Our target was a bacterial pyridoxamine 5'-phosphate oxidase N-terminal domain-containing protein.

Target sequence: MAKIVSDNLLVRIAKKGEVKIIDLGKLFNDNPNRVISVMGTVNEDGSPNTAPISLFYAPEDKTIIAGMVKTSQTVANIKRDGRLIIEVLYEGDIGFGISGQGKIIKAPLDCSDATLAVKIEVSGVKRDTSPAQIITSGPKSTLRSEKAGEYEKSVLNEIRNS

Starting nanobody, numbered sequentially along the chain: EVQLVESGGGLVQAGGFLRLSCELRGSTLSTHSVAWFRQAPGKEREFVAGMTIILTYAEFVKGRFTISRDNAKSTVYLQMSSLKPEDTAIYFCARPRYNTSDYEPEDIDYWGRGTQVTVSS

Backbone model:
């Protein structure tokens, strides 16, 4: 069973009388649109839904703001039931599940009629690394177009100012 | 062979600052995690700060130290400020066996020889 190790993005790991602090919020903020994570949400029938999400900003250690396409199943689920988890797998043997409660705080964004912002109140972080394997890289992507890049930049800029 | 060479230690008064450097040398280019540990007399080595893409600090640092790196110079830094007498120790640069954000002494492949930091009151 994965162990909850923190109630916020400043992950405290206590071992042998020492406490270490890992800053997950800074990972998102220093690597905008580069930390492709998997967000889990709850469908109307109670079944799980997942989708890749990368447009994050962490203004503080209990809060993530995410930009999402307003017609997505993820958004439909959050409107009904704000429970969610973000699974982060990234280089440096990074494996964390970030649980929280999502709420739409702006719809649509000023920069895009198709996009909204979700505020996520972080409730727990668990460490999901494997005892048998080292995570050496996370998901990578390339832009479909120059216009897609401009879109993502504008969304990140707007959610940073929310 | 991978070698870690620390420099920048010395004697400083409480409240002062120092910048430690750790140069990575050898036939293998480092893309791994790097870390700083310290050891006071009669005590075990303890983790101070570590760096991969994510930063990790011992809780006792409390914002006083900052780890950074210059990949062009293969050098890692520890900027130390608001130094206290209890920071007196030999500071070691370390490279873990694998690229990780979890820094245990038993998982360290390479240690530097250390640089002495002495903080007088």
């Amino acid at each position: 069973m994965a162990k909850i190790v923190s109630d916020n993005l400043l992950v405290r790991i206590a071992k042998k009388g020492e406490v270490k602090i890992i800053d997950l919020g800074k990972l998102f903020n220093d690597n905008p649109n580069r930390v492709i994570s998997v967000m889990g949400t709850v469908n109307e029938d109670g079944s799980p839904n997942t989708a890749p999400i990368s447009l994050f900003y962490a203004p503080e250690d209990k809060t993530i703001i995410a930009g999402m396409v307003k017609t997505s199943q993820t958004v439909a689920n959050i409107k009904r039931d704000g429970r969610l988890i973000i699974e982060v797998l990234y280089e440096g043997d990074i494996g964390f599940g970030i649980s929280g409660q999502g709420k739409i705080i702006k719809a649509p964004l000023d920069c895009s009629d198709a996009t909204l912002a979700v505020k996520i109140e972080v409730s727990g972080v668990k460490r999901d690394t494997s005892p048998a394997q080292i995570i050496t890289s996370g998901p990578k992507s390339t832009l479909r177009s120059e216009k897609a890049g401009e879109y993502e930049k504008s969304v990140l800029n707007e959610i940073r100012n929310s | 062979e991978v070698q870690l060479v620390e420099s920048g230690g010395g004697l400083v008064q409480a409240g002062g600052f120092l910048r430690l450097s750790c140069e990575l040398r050898g036939s293998t280019l480092s893309t791994h995690s790097v870390a700083w540990f310290r050891q006071a007399p009669g005590k075990e080595r303890e983790f101070v700060a570590g760096m991969t893409i994510i930063l990790t600090y011992a809780e006792f640092v409390k914002g006083r130290f900052t780890i950074s790196r210059d990949n062009a110079k293969s050098t890692v830094y520890l900027q130390m400020s608001s130094l206290k007498p209890e920071d007196t120790a030999i500071y070691f640069c370390a490279r873990p066996r694998y690229n990780t954000s979890d820094y245990e002494p038993e998982d360290i492949d390479y240690w530097g020889r250390g640089t002495q930091v002495t903080v007088s009151s």

The structures and binding effects here were all model predictions, and experiments might show something different.

We began in the binder's CDR3 with Y98->I, at a tyrosine that rested against the target's I134. Here was the takeaway: predicted binding deteriorated. Isoleucine still reached I134, and the binder's T31 gained a hydrogen bond to the target's E91. The contacts didn't explain the loss, though the broad ring may have supported the loop better.

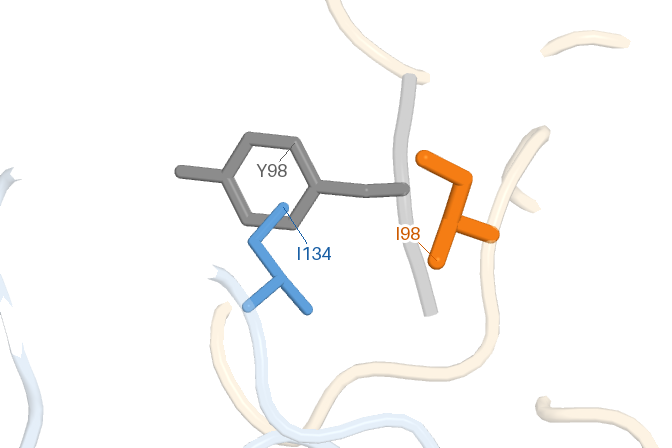
Y98->I beside the target's I134, with the old side chain in gray, the new one in orange and target residues in blue. Each close-up shows one of several predicted models, with close polar atoms joined by dashes; the text follows the consensus of the predictions, so the two can differ.

Next door, N99->S replaced an asparagine that only grazed the target's G92, D93 and I134. Judged against the best design so far, still the starting one, it conferred diminished binding in the model. Serine fell short of I134, and the binder's E104 stopped packing against the target's K15. Perhaps the asparagine helped shape CDR3.

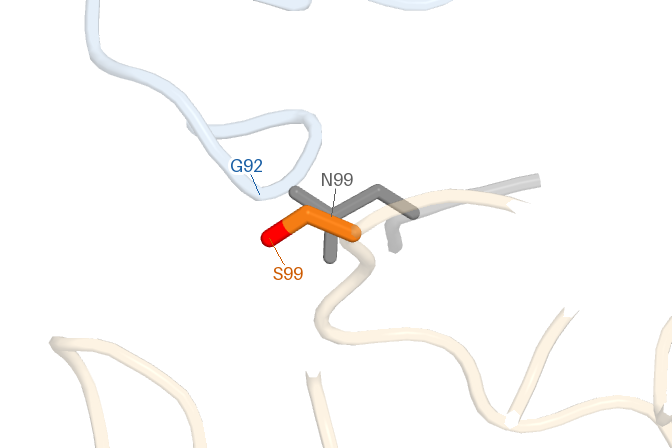
N99->S near the target's G92.

Then came T100->S, at a threonine in light contact with the target's G92 and D93. This variant was predicted to perform worse than the best design so far. Serine settled against D93, and the binder's D102 drew near that same aspartate. Repulsion was possible, but the contacts gave no firm explanation.

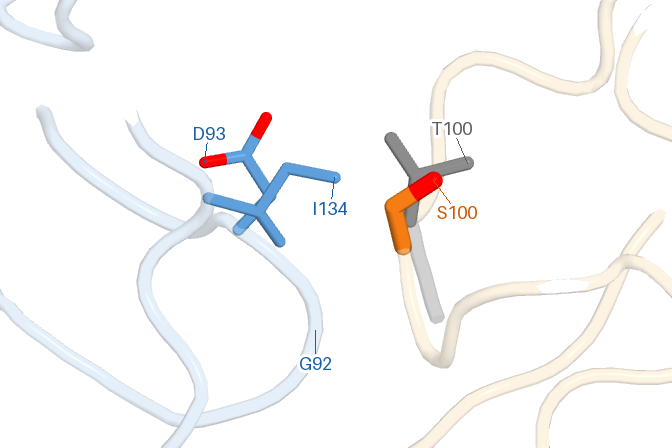
T100->S with the target's G92, D93 and I134.

Over in CDR2, T56->F changed a threonine lying against K20 and I22 on a target strand. The mutation seemed to hurt predicted binding badly. The model could no longer place the nanobody with confidence, plausibly because the ring was too bulky for that spot.

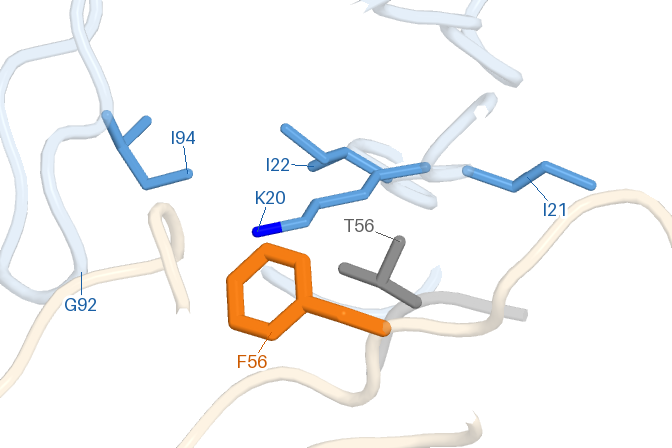
T56->F with the target's K20, I21, I22, G92 and I94.

T56->I put a different hydrophobic side chain at that same contact with K20 and I22. The takeaway was that computed binding deteriorated sharply, again without a reliable pose. Isoleucine branches as threonine does, but is larger and has no hydroxyl. Together, the two rounds suggested a need for small size, polarity or both.

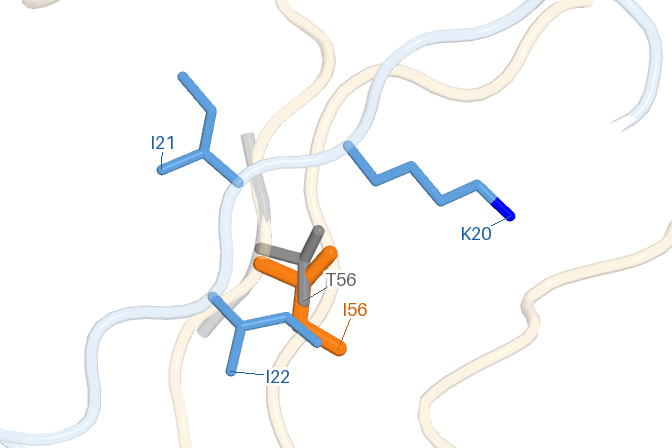
T56->I beside the target's K20, I21 and I22.

Still in CDR2, T52->N replaced a threonine that sat against the target's G92. Judged against the best design so far, it conferred greatly improved predicted binding, and it was carried forward.

Asparagine itself only brushed G92, while CDR3 rearranged. The binder's T100 now pressed on the target's D93 and I134, and the binder's D102 approached D93. Its S101 and Y103 gave up hydrogen bonds to the target's G92 and K20, respectively. That mixed exchange didn't account for so large a gain, though the loops may have found a better overall fit.

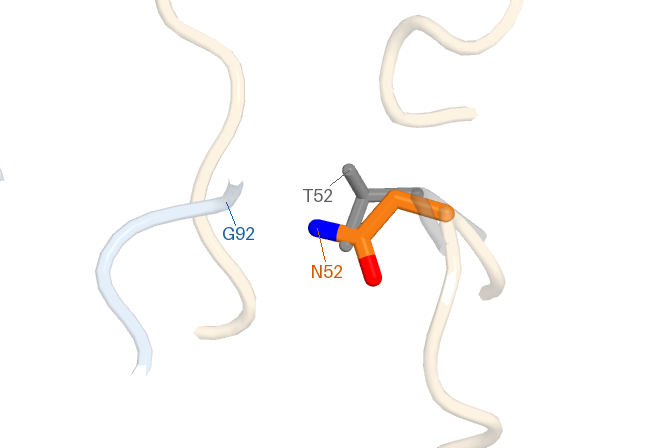
T52->N next to the target's G92.

On that new background, E59->Q altered a CDR2 glutamate that formed a salt bridge with the target's R12, hydrogen-bonded backbone to backbone with V19, and touched V19 and I21. The variant performed worse in the prediction than the best design so far. Glutamine kept the V19 contacts but lost I21 and the salt bridge. Since the two side chains are similar in shape, the missing charge was the likely cause.

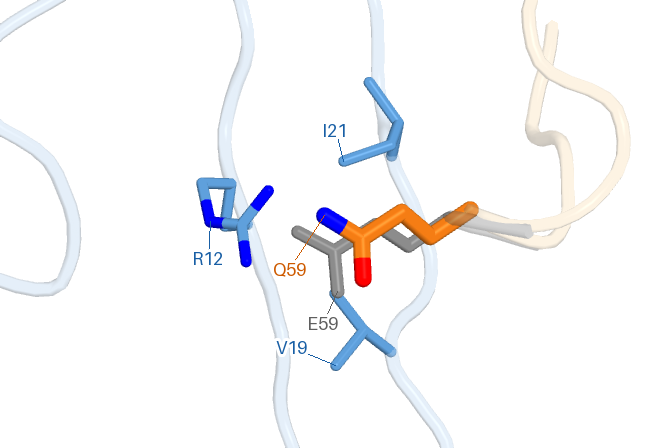
E59->Q with the target's R12, V19 and I21.

We returned to CDR3 for T100->F, where threonine now lay against the target's D93 and I134. This seemed to hurt modelled binding severely. No trustworthy pose emerged, and a large ring probably crowded the target's loop. With serine also unfavorable earlier, threonine looked like a close fit.

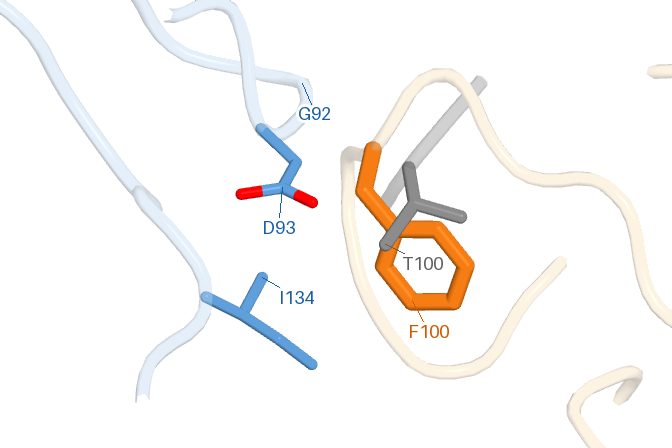
T100->F with the target's G92, D93 and I134.

One position along, S101->D changed a serine that barely reached the target's I22 and G92. The takeaway here was that predicted binding improved, and the mutation joined T52->N in the best design so far.

The aspartate formed salt bridges with the target's K20 and R127, and also packed against K20 and made a backbone hydrogen bond to it. Those two positive partners probably outweighed the nearby negative charge of the target's D93.

The whole pose shifted as well. The binder's L55 now paired its backbone with the target's I21, which had originally been the partner of the binder's Y57. In effect, CDR2 had slid two residues along the target strand. Its I53 picked up the target's I22 and let go of N31, while its I54 picked up K20 and let go of D23.

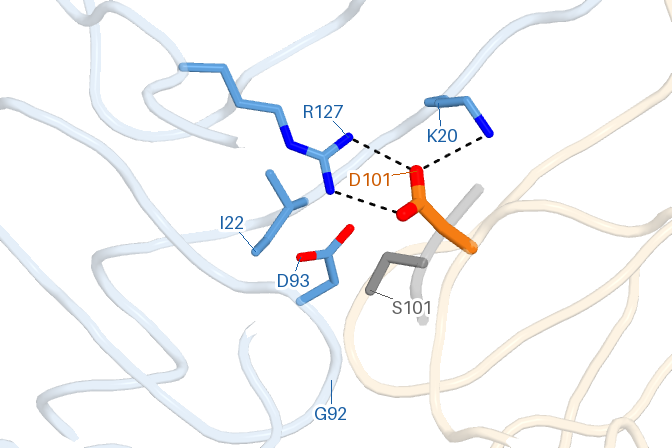
S101->D with the target's K20, I22, G92, D93 and R127.

The next round, L55->I, changed the leucine that made that backbone bond with the target's I21. Judged against the best design so far, it conferred essentially no change in predicted binding, so leucine stayed. The bond survived, although the binder's I54 lost touch with the target's K20. A main-chain contact could presumably accommodate either isomer.

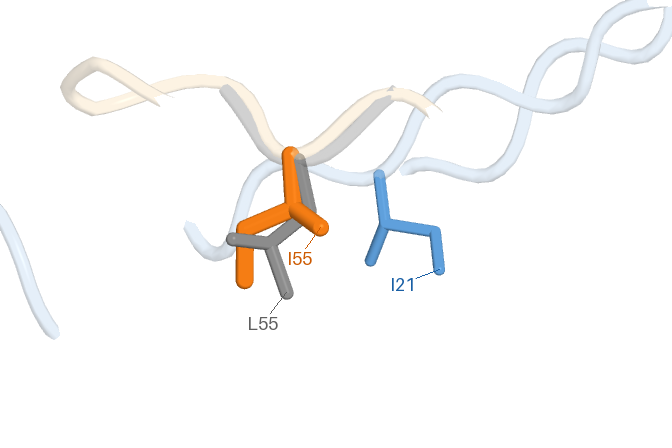
L55->I beside the target's I21.

With Y98->L, we revisited the CDR3 tyrosine resting on the target's I134. This variant was computed to perform far worse than the best design so far. Leucine kept I134, but the pose moved, and CDR2 lost its new contacts, including the bond from L55 to the target's I21. Both aliphatic replacements had touched I134 and still fared worse, suggesting that tyrosine also helped position the loops.

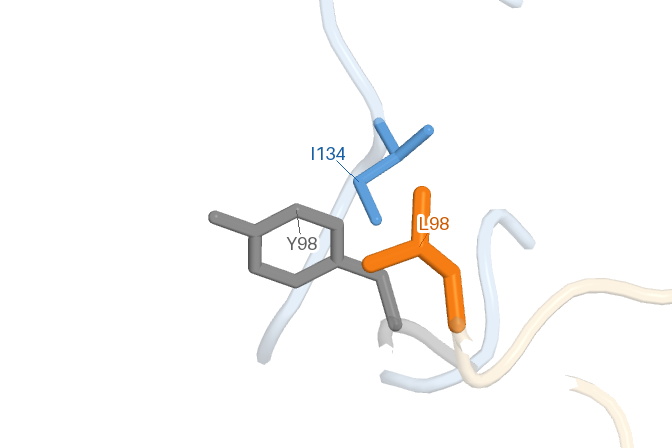
Y98->L next to the target's I134.

N99->S then came up again, this time with the asparagine packed against the target's G92. It seemed to hurt predicted binding a great deal. Serine only skimmed G92, D93 and I134. The binder's D102 gained a salt bridge to the target's K20, but its T56 lost a hydrogen bond to that lysine and its I53 lost the target's I22. Losses on two backgrounds supported the idea that asparagine helped organize the interface.

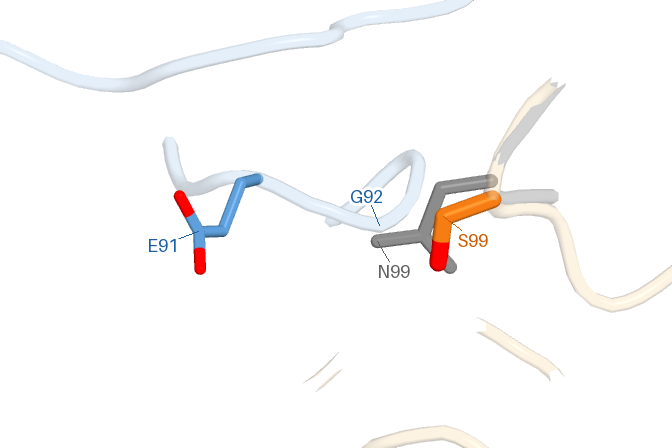
N99->S with the target's E91 and G92.

Back in CDR2, L55->G removed the side chain from the residue bonded to the target's I21 backbone. The takeaway was a steep deterioration in predicted binding, with no dependable pose. Glycine can make the same hydrogen bond, but it is flexible and a poor strand former, so it may have loosened the pairing.

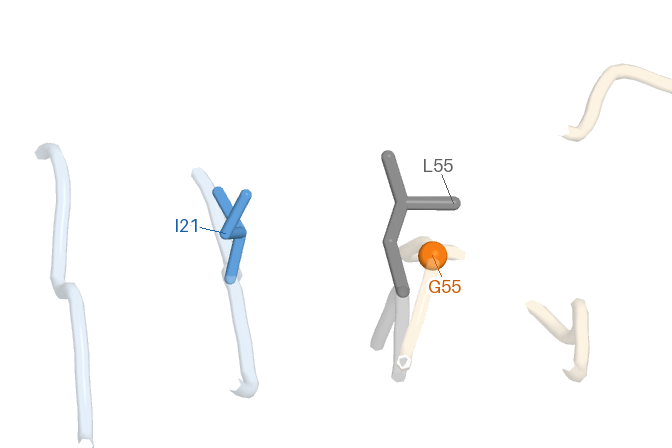
L55->G near the target's I21, with the variant laid onto the earlier design's pose.

L55->H offered a polar ring at that same link to I21. Judged against the best design so far, it left modelled binding about the same and was not kept. The backbone bond held, while the binder's D102 gained a salt bridge to the target's K20 and its T100 lost the target's I134. Apparently position 55 needed a side chain to steady the backbone, but had some latitude about which.

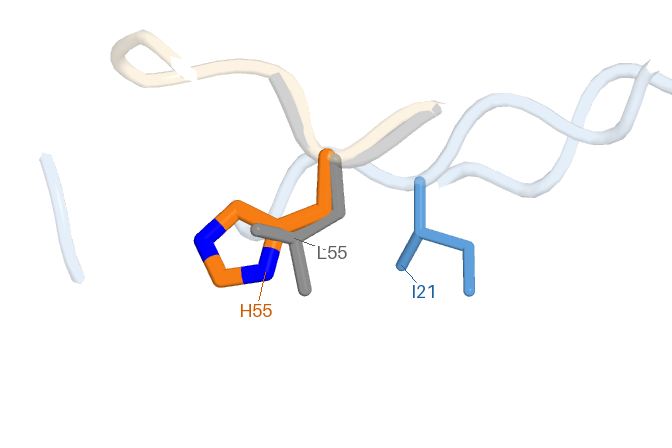
L55->H beside the target's I21.

D102->N neutralized a CDR3 aspartate that sat close to the like charge of the target's D93. The variant was predicted to perform far worse than the best design so far. Asparagine found no stable partner, the pose shifted, and the binder's L55 lost its bond to the target's I21. The aspartate had reached the target's K20 in several other designs, so its attraction to that region may have mattered more than the local repulsion.

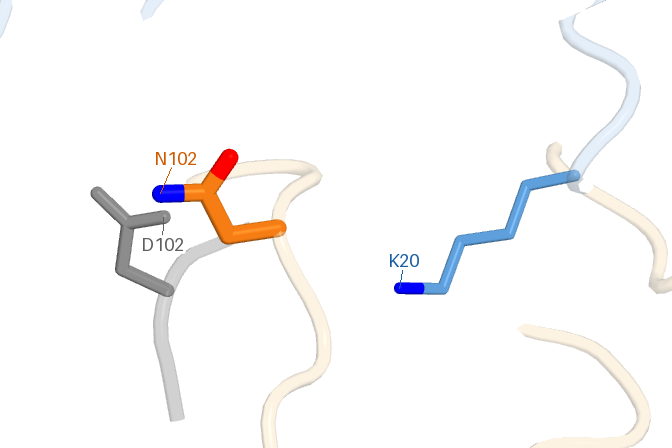
D102->N near the target's K20.

In CDR2, I53->F enlarged an isoleucine nestled against the target's I22, Y90 and I94. This seemed not to matter for predicted binding, and isoleucine stayed. The ring kept I22 and I94, gave up Y90, and reached D23, K26 and L27. It probably traded one patch of surface for another of similar value.

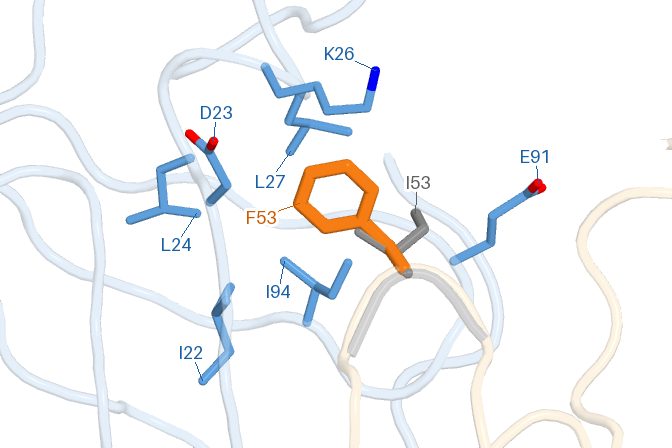
I53->F with the target's I22, D23, L24, K26, L27, E91 and I94.

The best design overall was therefore T52->N + S101->D. It had a confidently modelled interface and was predicted to bind far better than the starting nanobody.

Final sequence: EVQLVESGGGLVQAGGFLRLSCELRGSTLSTHSVAWFRQAPGKEREFVAGMNIILTYAEFVKGRFTISRDNAKSTVYLQMSSLKPEDTAIYFCARPRYNTDDYEPEDIDYWGRGTQVTVSS

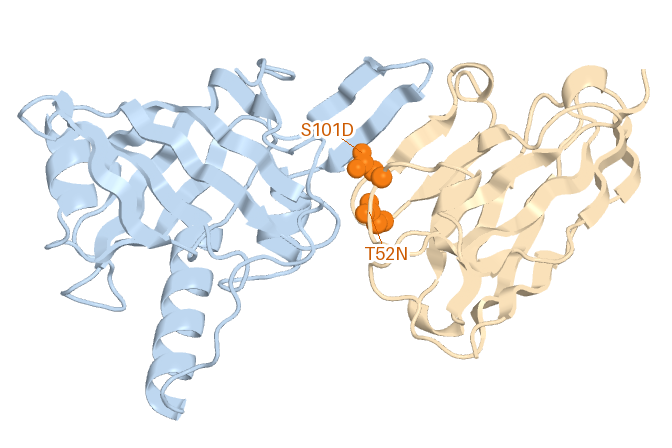
The whole final complex, with the target in pale blue, the binder in pale orange and the side chains that differ from the start as orange spheres.

So what did this target want? The predictions favored a CDR2 laid along its exposed strand, with the binder's L55, Y57 and E59 bonding through their backbones to the target's I21, V19 and G17. Position 55 accepted leucine, isoleucine or histidine. Hydrophobic side chains at the binder's 53 and 54 covered the target's I22 and I94, with room for a ring at 53. Glutamate was preferred to glutamine at 59, though that was tested only before the pose shifted.

Around the target's K20 and R127, the predictions favored aspartates at the binder's 101 and 102, despite the target's D93 nearby, and a small, polar threonine at 56 that hydrogen-bonded to K20. The target's G92 suited asparagines at the binder's 52 and 99, with N52 ending up hydrogen-bonded to its backbone. The target's I134 was best met by the binder's Y98 and T100.

What the predictions disfavored was extra bulk at the binder's 56 or 100, glycine at 55, aliphatic replacements at 98, serine at 99 or 100, and loss of the charge at 102.